# Substitutions in a minibinder against a DUF2240 family protein

The target was a DUF2240 family protein from Methanomicrobiales.

Target sequence: MSVRIAVAAPFKHMRKDRLQRSEFVFYIAIDRKWMNKEQANQLLERAKAEGLIAVDGGAIRPLFDVAEVSIPLGFKPTSDVLAAAESPYEELIGRIAAATEKPPQEVVAELHRIVADNFDGNLRVEAAVIILAKKYGVAFDDKLPALEKSVAKSR

Starting binder sequence: NTLRVLKRIFMASFDGFPEKDRKLIERAIEIIEDREDNGEEIREKVEEILEKLRKSMSAKDLAIVESFLDLIFEFYLEEEED

Structure prediction before any mutation:
């Protein structure tokens, strides 16, 4: 529910059924300050992947009825909205799974065990995935900017 | 640069550690980055720091720190070959 509200808000505010990506990100990150620009871009990508929006030629449009969504006064993102804005390591998990011929679920389980077992559970998953990529000889340099942004947002 | 980013990612995991331990880890990174010494001298100095950390960290936690330092060292070693 609250993810749908956060996605609907830019369209309702601007009274448009199509937005440029920059308009979506600006509203969420700059006007409302619900999250930073990178998180807003990640939310957009997750919304696209989950079938909430479509992207055509740099414009985005909702795939659900925005008019049916009521946006409460004082709405702020819940933990599920912020979780939807985070997924900086999914491609690395896929590379590790391919390199080791394991299902991605086993890679995720190994990551969670490393995180849970170290630093009293405070090891960053971003750090853990880099360690695991190195262990299996998987390239990770191209993902470092996204992982850095993910680290900067948490905590 | 790539190394700065890598350091930031890993040091975020150490936020809850005692200041002394954080400074030791930072010192080990500085020894690697300084390039005043050859690779064997760097490894010796880093190992001295690891011995100090071993007194205050579990073996599991220290293994993670070692993995991070090895990654940093390997990154610098590859740059020297260019």
């Amino acid at each position: 529910m609250s993810v749908r509200i956060a996605v609907a808000a830019p369209f309702k505010h601007m009274r448009k059924d199509r937005l440029q990506r920059s308009e979506f990100v600006f509203y969420i990150a700059i006007d409302r300050k619900w999250m930073n620009k990178e998180q807003a871009n990640q939310l957009l990508e997750r919304a696209k992947a989950e079938g909430l929006i479509a992207v055509d030629g740099g414009a985005i449009r909702p795939l659900f009825d925005v008019a049916e969504v009521s946006i409460p006064l004082g709405f702020k993102p819940t933990s599920d909205v912020l979780a939807a804005a985070e997924s900086p390591y999914e491609e690395l998990i896929g590379r590790i799974a391919a390199a080791t011929e394991k299902p991605p679920q086993e890679v995720v389980a190994e990551l969670h065990r490393i995180v849970a077992d170290n630093f009293d559970g405070n090891l960053r998953v971003e750090a853990a995935v880099i360690i695991l990529a190195k262990k299996y000889g998987v390239a990770f340099d191209d993902k470092l900017p996204a992982l850095e942004k993910s680290v900067a947002k948490s905590r | 640069n790539t190394l700065r980013v890598l350091k930031r990612i890993f040091m975020a995991s150490f936020d809850g550690f005692p200041e002394k331990d954080r400074k030791l880890i930072e010192r080990a990174i500085e020894i690697i980055e300084d390039r005043e010494d050859n690779g064997e001298e760097i490894r010796e100095k880093v190992e001295e720091i690891l011995e100090k950390l071993r007194k205050s960290m579990s073996a599991k936690d220290l293994a993670i720190v070692e993995s991070f330092l090895d990654l940093i060292f390997e990154f610098y070693l590859e740059e020297e070959e260019d």

All structures and effects on binding described here were computed predictions, and none was measured.

Design 1. Applied to the starting binder, I to V at position 9 and F to T at position 14 were predicted to be detrimental to binding. Both lay in the binder's first helix. I9 had reached target residues E126, A127, I130, L147, E148 and V151, whereas the shorter valine kept only E126, A127 and V151. F14 had rested against the target's F119, which threonine only grazed. Binder residues F10 and F68 gained contacts, but these apparently did not make up for the lost nonpolar surface.

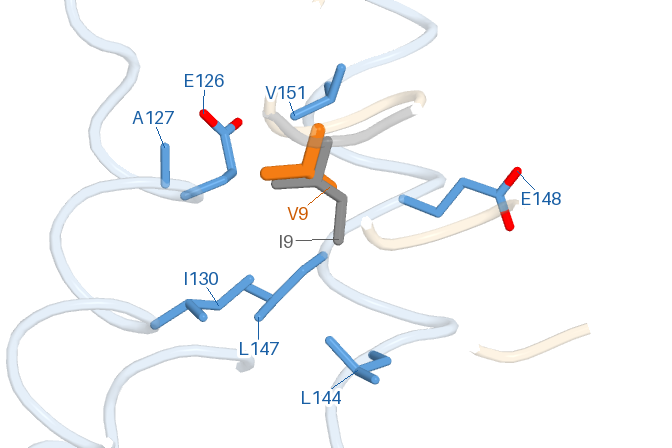
I to V at binder position 9, with the old side chain gray, the new one orange, and target residues, including A127, I130 and L147, blue. Each close-up shows one of several predicted models, with close polar atoms joined by dashes; a bond that most other predictions lack is treated as absent in the text.

Design 2. F to V at position 14 with K to E at position 60 gave predicted binding about equivalent to that of the incumbent, the best design so far, which stayed in place. Valine preserved the contact with the target's F119, suggesting that a small hydrophobic group could stand in for the ring. Position 60, in the fourth helix, only skirted the target near N118 with either charge.

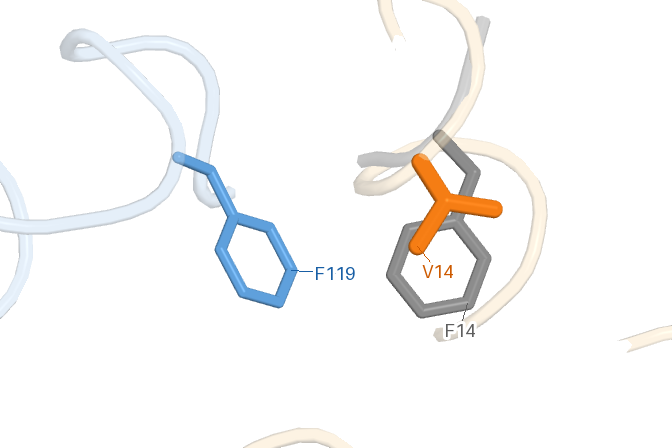
F to V at binder position 14, beside target F119.

Design 3. If tested, I to M at position 64 with L to V at position 71 was expected to come out ahead, and this design became the incumbent. In the fourth helix, M64 met the same target residues as isoleucine had: N118, F119, L123 and I131. V71 stayed against the target's K134 and exchanged F140 for I130. Elsewhere, the binder's D15 formed a salt bridge with target R155, and its V65 and F68 reached F119, although L6 and I9 each lost a contact. Flexible methionine and smaller valine may have let the helix settle better, but their contributions could not be separated.

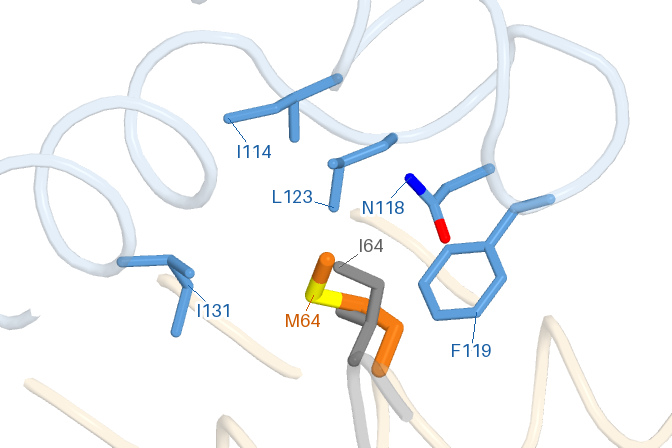
I to M at binder position 64, among target I114, N118, F119, L123 and I131.

Design 4. The predicted effect of D to E at position 61 and D to Y at position 70, both in the fourth helix, was strongly negative. D61 had lain against the target's F119 and hydrogen-bonded to its backbone, while D70 had been at the fringe of target K134. Neither replacement held a lasting contact. The binder's M64 also lost N118 and I131, and the D15 salt bridge disappeared, suggesting a disturbance well beyond the two sites.

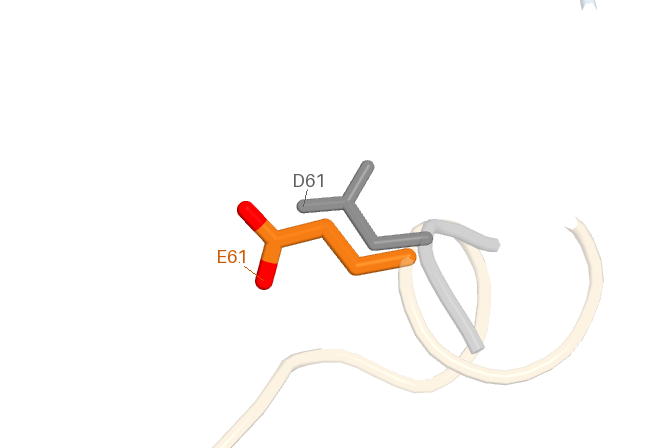
D to E at binder position 61, with the old binder laid onto the new pose and no target residue near enough to draw.

Design 5. In the first helix, T to R at position 2 and A to L at position 12 were predicted to be detrimental. R2 replaced a slight contact with target L144 by a salt bridge to D141, and L12 pressed against target R124 and V151, which alanine had only brushed. The binder's D15, however, lost its bridge to R155. That loss may have outweighed the gains, but the contacts gave no clear explanation.

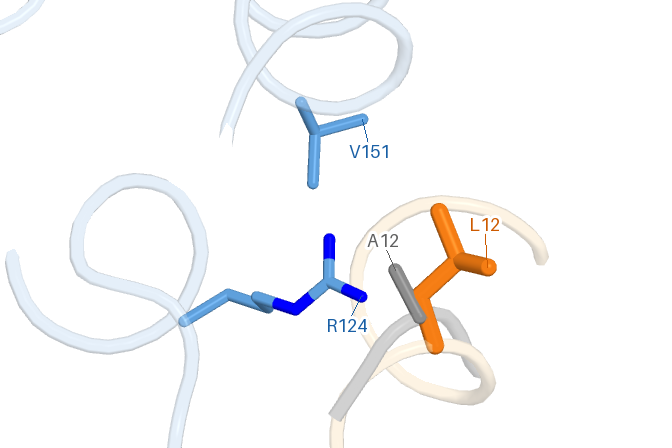
A to L at binder position 12, beside target R124 and V151.

Design 6. Against the incumbent, L to Y at position 6, R to H at position 8, S to I at position 13 and V to M at position 65 gave much weaker predicted binding. Y6 added target I130 to its L144 contact, H8 held E148 by a hydrogen bond in place of a salt bridge, and M65 stayed on F119. I13 reached the target's A127 but, having no polar side chain, gave up serine's hydrogen bond to the R124 backbone. The binder's F10 also lost A127 and I130. These two losses were plausible causes, though neither was isolated.

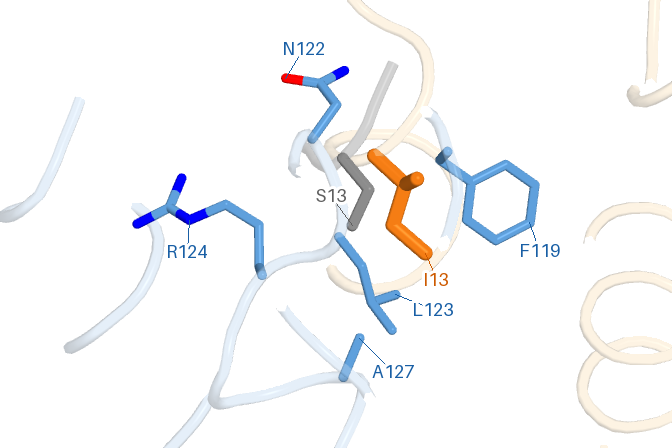
S to I at binder position 13, near target F119, L123, R124 and A127.

Design 7. In a test, F to V at position 10 with E to N at position 74 was expected to fall far behind the incumbent. F10 had extended from the first helix to the target's nonpolar A127, I130 and I131, and valine, apparently too short, made no persistent contact. In the fourth helix, neutral N74 could not keep glutamate's salt bridge to target K134. A hydrophobic contact and a charge pair were thus removed together.

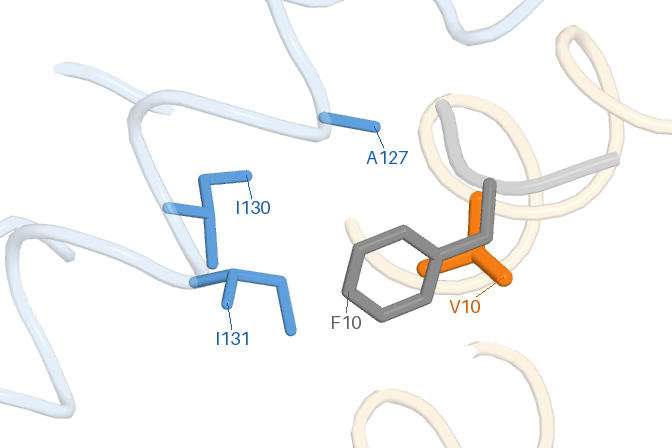
F to V at binder position 10, facing target A127, I130 and I131.

Design 8. The computed effect of I to T at position 9, F to K at position 14, F to T at position 17 and V to A at position 71 was strongly negative. The complex could not be modelled reliably, so the new contacts were unknown. Previously, I9 had covered the target's patch around I130 and L147, F14 and the loop residue F17 had flanked F119, and V71 had met I130 and K134. Making all of these smaller or more polar probably removed too much hydrophobic surface.

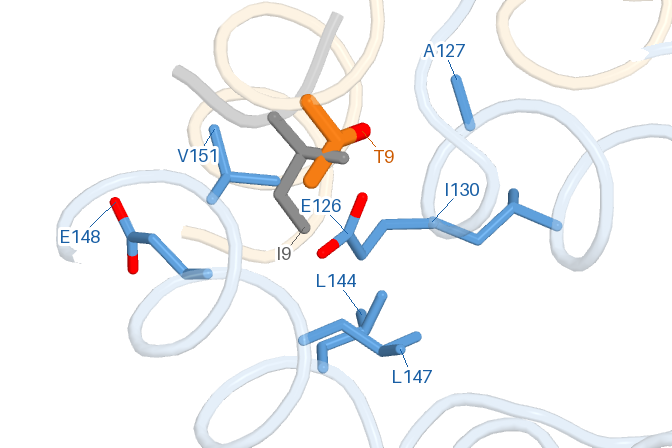
I to T at binder position 9, with target residues including A127, I130 and L147.

Design 9. Applied to the incumbent, V to A at position 5 and K to F at position 60 were predicted to harm binding. A5, in the first helix, still met target L144 and E148, though with a smaller side chain. K60 had by now acquired a hydrogen bond to the backbone of target D117, which phenylalanine could not supply, and the ring made only glancing contact there. Since design 2 had tolerated glutamate at 60, lysine itself did not appear essential, and the cause remained uncertain.

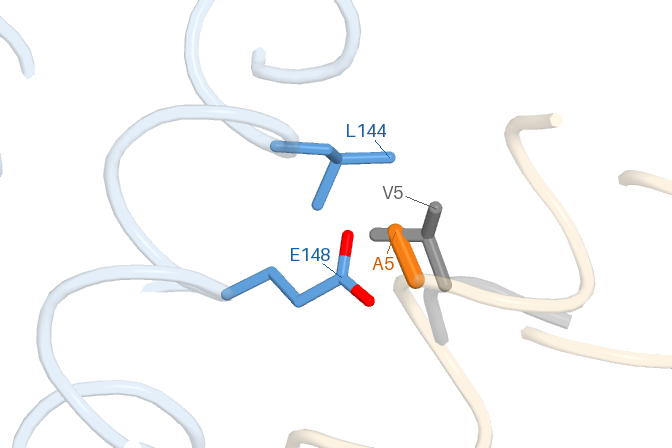
V to A at binder position 5, beside target L144 and E148.

Design 10. S to N at position 13 with E to K at position 78 gave stronger predicted binding than the incumbent and replaced it. Asparagine retained the hydrogen bond to the target's R124 backbone and the contact with F119, and leaned against R124 instead of L123. Its amide plausibly suited this exposed loop backbone. Position 78, in the fourth helix, made no sustained contact with either charge, and the binder's E74 and V65 lost their interactions with K134 and F119. The contacts therefore did not fully explain the gain.

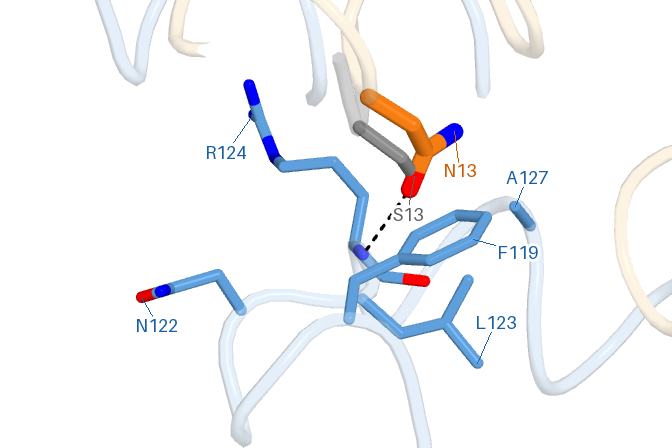
S to N at binder position 13, near target F119, L123 and R124.

Design 11. If tested, F to V at position 10 with D to W at position 61 was expected to trail the incumbent. As in design 7, valine lost phenylalanine's hold on target A127 and I130. Tryptophan kept aspartate's contact with target F119 and added D120, and the binder's E74 regained its salt bridge. The milder penalty might have reflected these contacts, but the recurrence pointed to a need for the large ring at position 10.

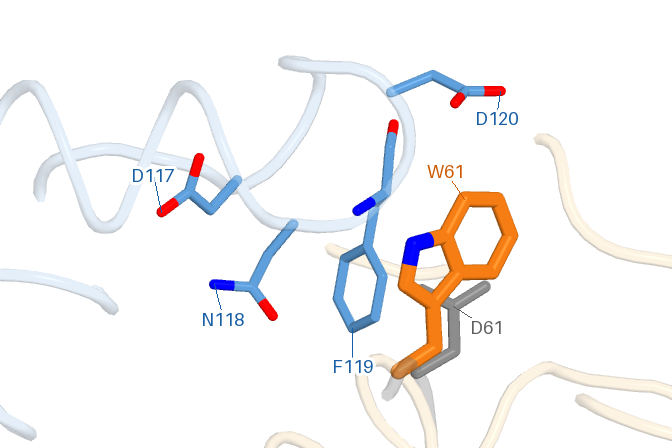
D to W at binder position 61, beside target D117, N118, F119 and D120.

Design 12. The modelled effect of I to L at position 9 and D to E at position 61 was strongly negative. Leucine, although the same size as isoleucine, lost target E126, A127, I130 and E148 and touched only L147 and V151. This suggested that the site was sensitive to where the side chain branched. E61 stayed against target F119 this time, but having also appeared in design 4, it could not be excluded as a cause.

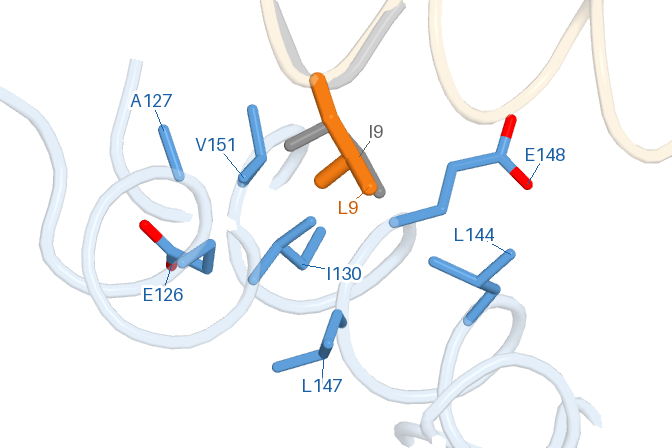
I to L at binder position 9, with target residues including A127, I130, L147 and V151.

Design 13. Together, R to K at position 8, N to Q at position 13, F to H at position 14 and M to E at position 64 were predicted to be highly detrimental. No dependable arrangement of the complex emerged. In the incumbent, R8 had paired with target E148, N13 had bonded to the R124 backbone, and F14 had lain on F119. M64 had sat against target F119, L123 and I131, where a carboxylate would probably have been costly to bury, although any of the substitutions could have contributed.

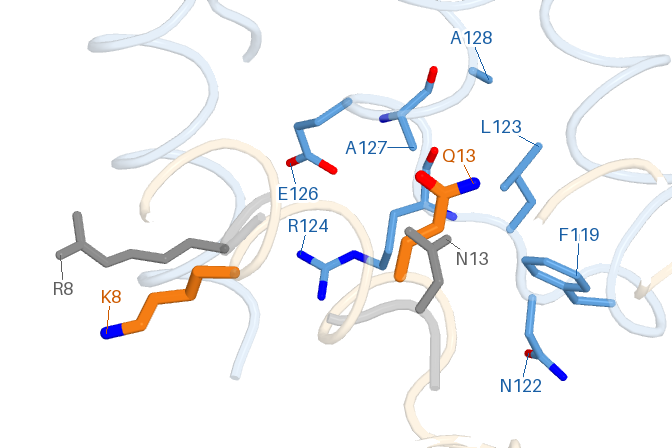
N to Q at binder position 13 and R to K at position 8, with the variant laid onto the earlier design's pose near target F119, R124 and E126.

Design 14. Compared with the incumbent, F to I at position 10, N to S at position 13, F to Q at position 17 and D to N at position 61 gave far weaker predicted binding. S13 kept the bond to the target's R124 backbone, Q17 still met F119, and N61 hydrogen-bonded to the F119 backbone. I10, however, fell out of contact with target A127 and I130, as valine had, making it the likeliest cause. The binder's K60 also lost its bond to D117, and F68 left F119.

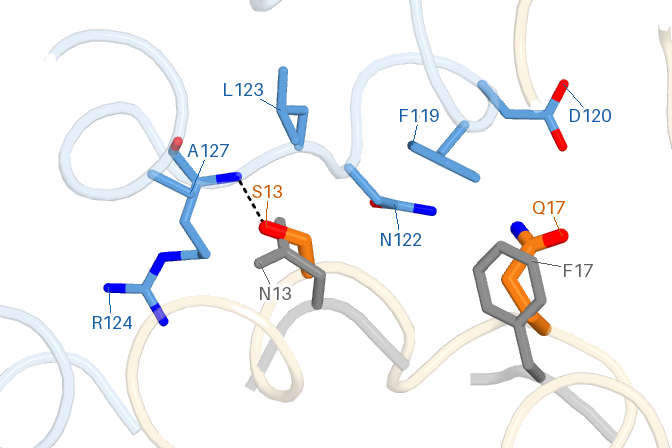
N to S at binder position 13 and F to Q at position 17, near target F119, L123 and R124.

Design 15. In a test, T to N at position 2, V to S at position 5, R to N at position 8 and F to L at position 75 were expected to come out ahead, and the design became the incumbent. Along the first helix, N2 made fuller contact with target L144, while S5 kept valine's contacts and added a hydrogen bond to E148. N8 traded arginine's salt bridge for another hydrogen bond to E148. In the fourth helix, L75 largely withdrew from target F140 and D141. Two short donors may have suited the E148 carboxylate well, although the gain belonged to the whole set.

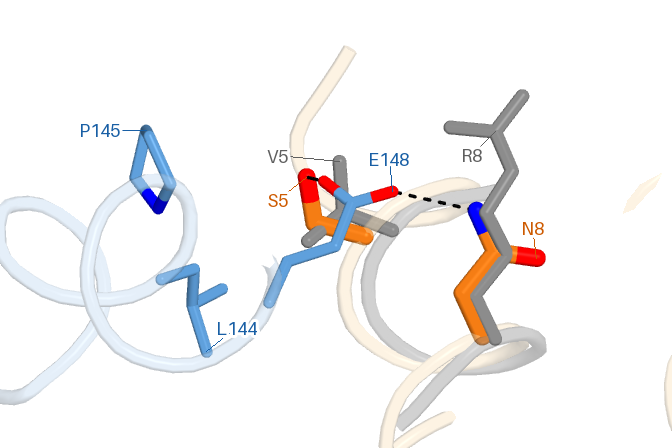
V to S at binder position 5 and R to N at position 8, beside target L144, P145 and E148.

Design 16. The predicted effect of S to Y at position 5, I to Y at position 9, N to E at position 13 and E to Y at position 74 was strongly negative. The binder could not be placed with any certainty. Bulky tyrosines probably crowded the sites where S5 had bonded to target E148 and I9 had fitted against A127 and I130. Glutamate lacked the donor group that N13 could offer the target's R124 backbone, while E74 had had only a marginal contact with K134 to lose.

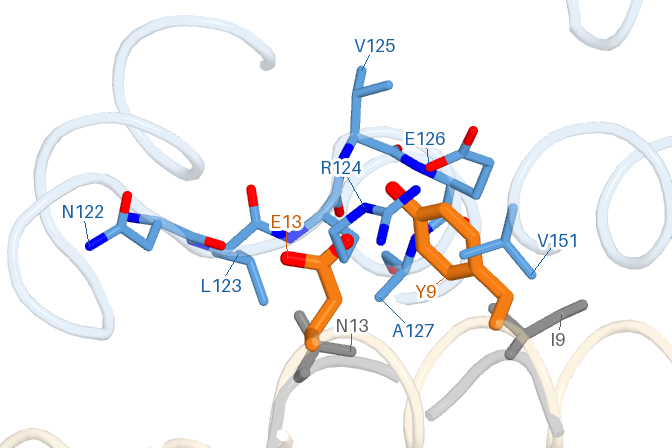
I to Y at binder position 9 and N to E at position 13, with the variant laid onto the earlier design's pose near target R124, E126, A127 and V151.

Design 17. M to L at position 11 and L to E at position 75 were predicted to be roughly neutral, and the incumbent was kept. Position 11, in the first helix, only brushed target R155 with either residue. E75 brought a negative charge close to the target's D141, and the binder's F10 lost I130, yet neither had an evident cost. Both substituted positions were peripheral, where solvent may have softened the repulsion.

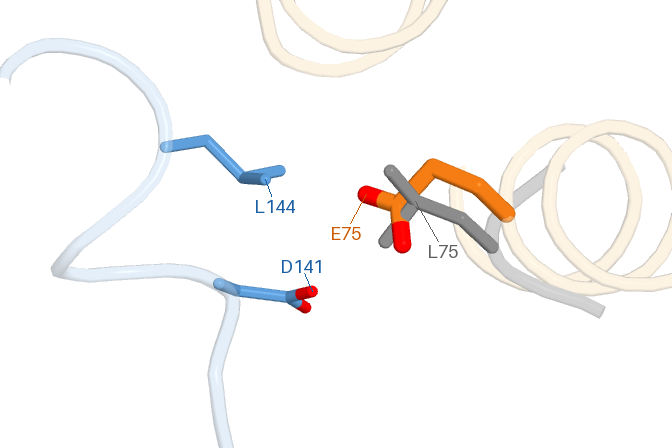
L to E at binder position 75, near target D141 and L144.

Design 18. Relative to the incumbent, D to N at position 15 with F to L at position 68 gave weaker predicted binding. In the loop after the first helix, neutral N15 lost the salt bridge to target R155. In the fourth helix, F68 had spanned target F119, L123, A127 and I131, of which leucine reached only I131. The binder's I9 and A12 also lost contacts. Either the missing charge or the smaller side chain could have been responsible.

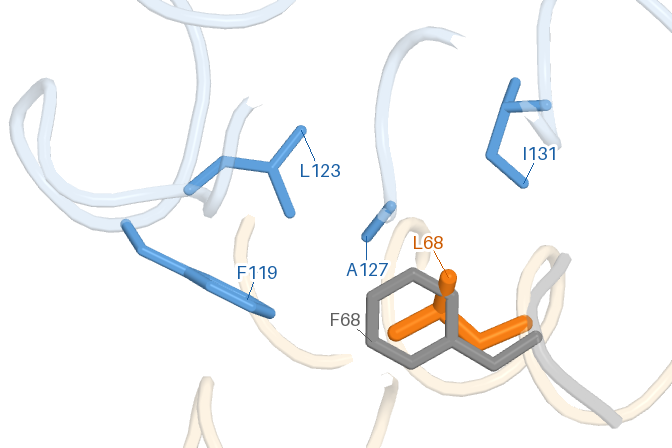
F to L at binder position 68, facing target F119, L123, A127 and I131.

The best design overall was design 15, which also carried the substitutions of designs 3 and 10. It was predicted to bind far better than the starting binder, and its interface was modelled with confidence.

Final binder sequence: NNLRSLKNIFMANFDGFPEKDRKLIERAIEIIEDREDNGEEIREKVEEILEKLRKSMSAKDLAMVESFLDVIFELYLKEEED

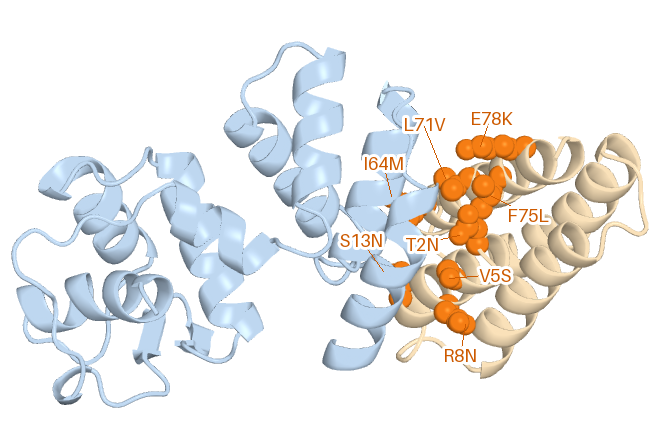
The final complex, with the target pale blue, the binder pale orange and the side chains that differ from the start as orange spheres.

The predictions favored a hydrophobic center supplied by the binder's first and fourth helices. This meant isoleucine at 9 against target A127, I130 and L147, phenylalanine at 10 against A127 and I130, and methionine at 64 and phenylalanine at 68 over F119, L123 and I131. The binder's F14 and F17 also surrounded F119, with valine tolerated at 14, while L6 and V71 extended the nonpolar contact toward target L144 and F140.

Around this center, the predictions favored short polar side chains: serine at 5 and asparagine at 8 for the target's E148, asparagine at 13 for the R124 backbone, and aspartate at 15 for R155. They disfavored designs that replaced I9, even with valine or leucine, shrank F10 or F68, removed the hydrogen-bond donor at 13, or placed glutamate at 61 or 64. Because every substitution was made alongside others, these preferences remained inferences, best supported at positions 9 and 10, where the pattern recurred.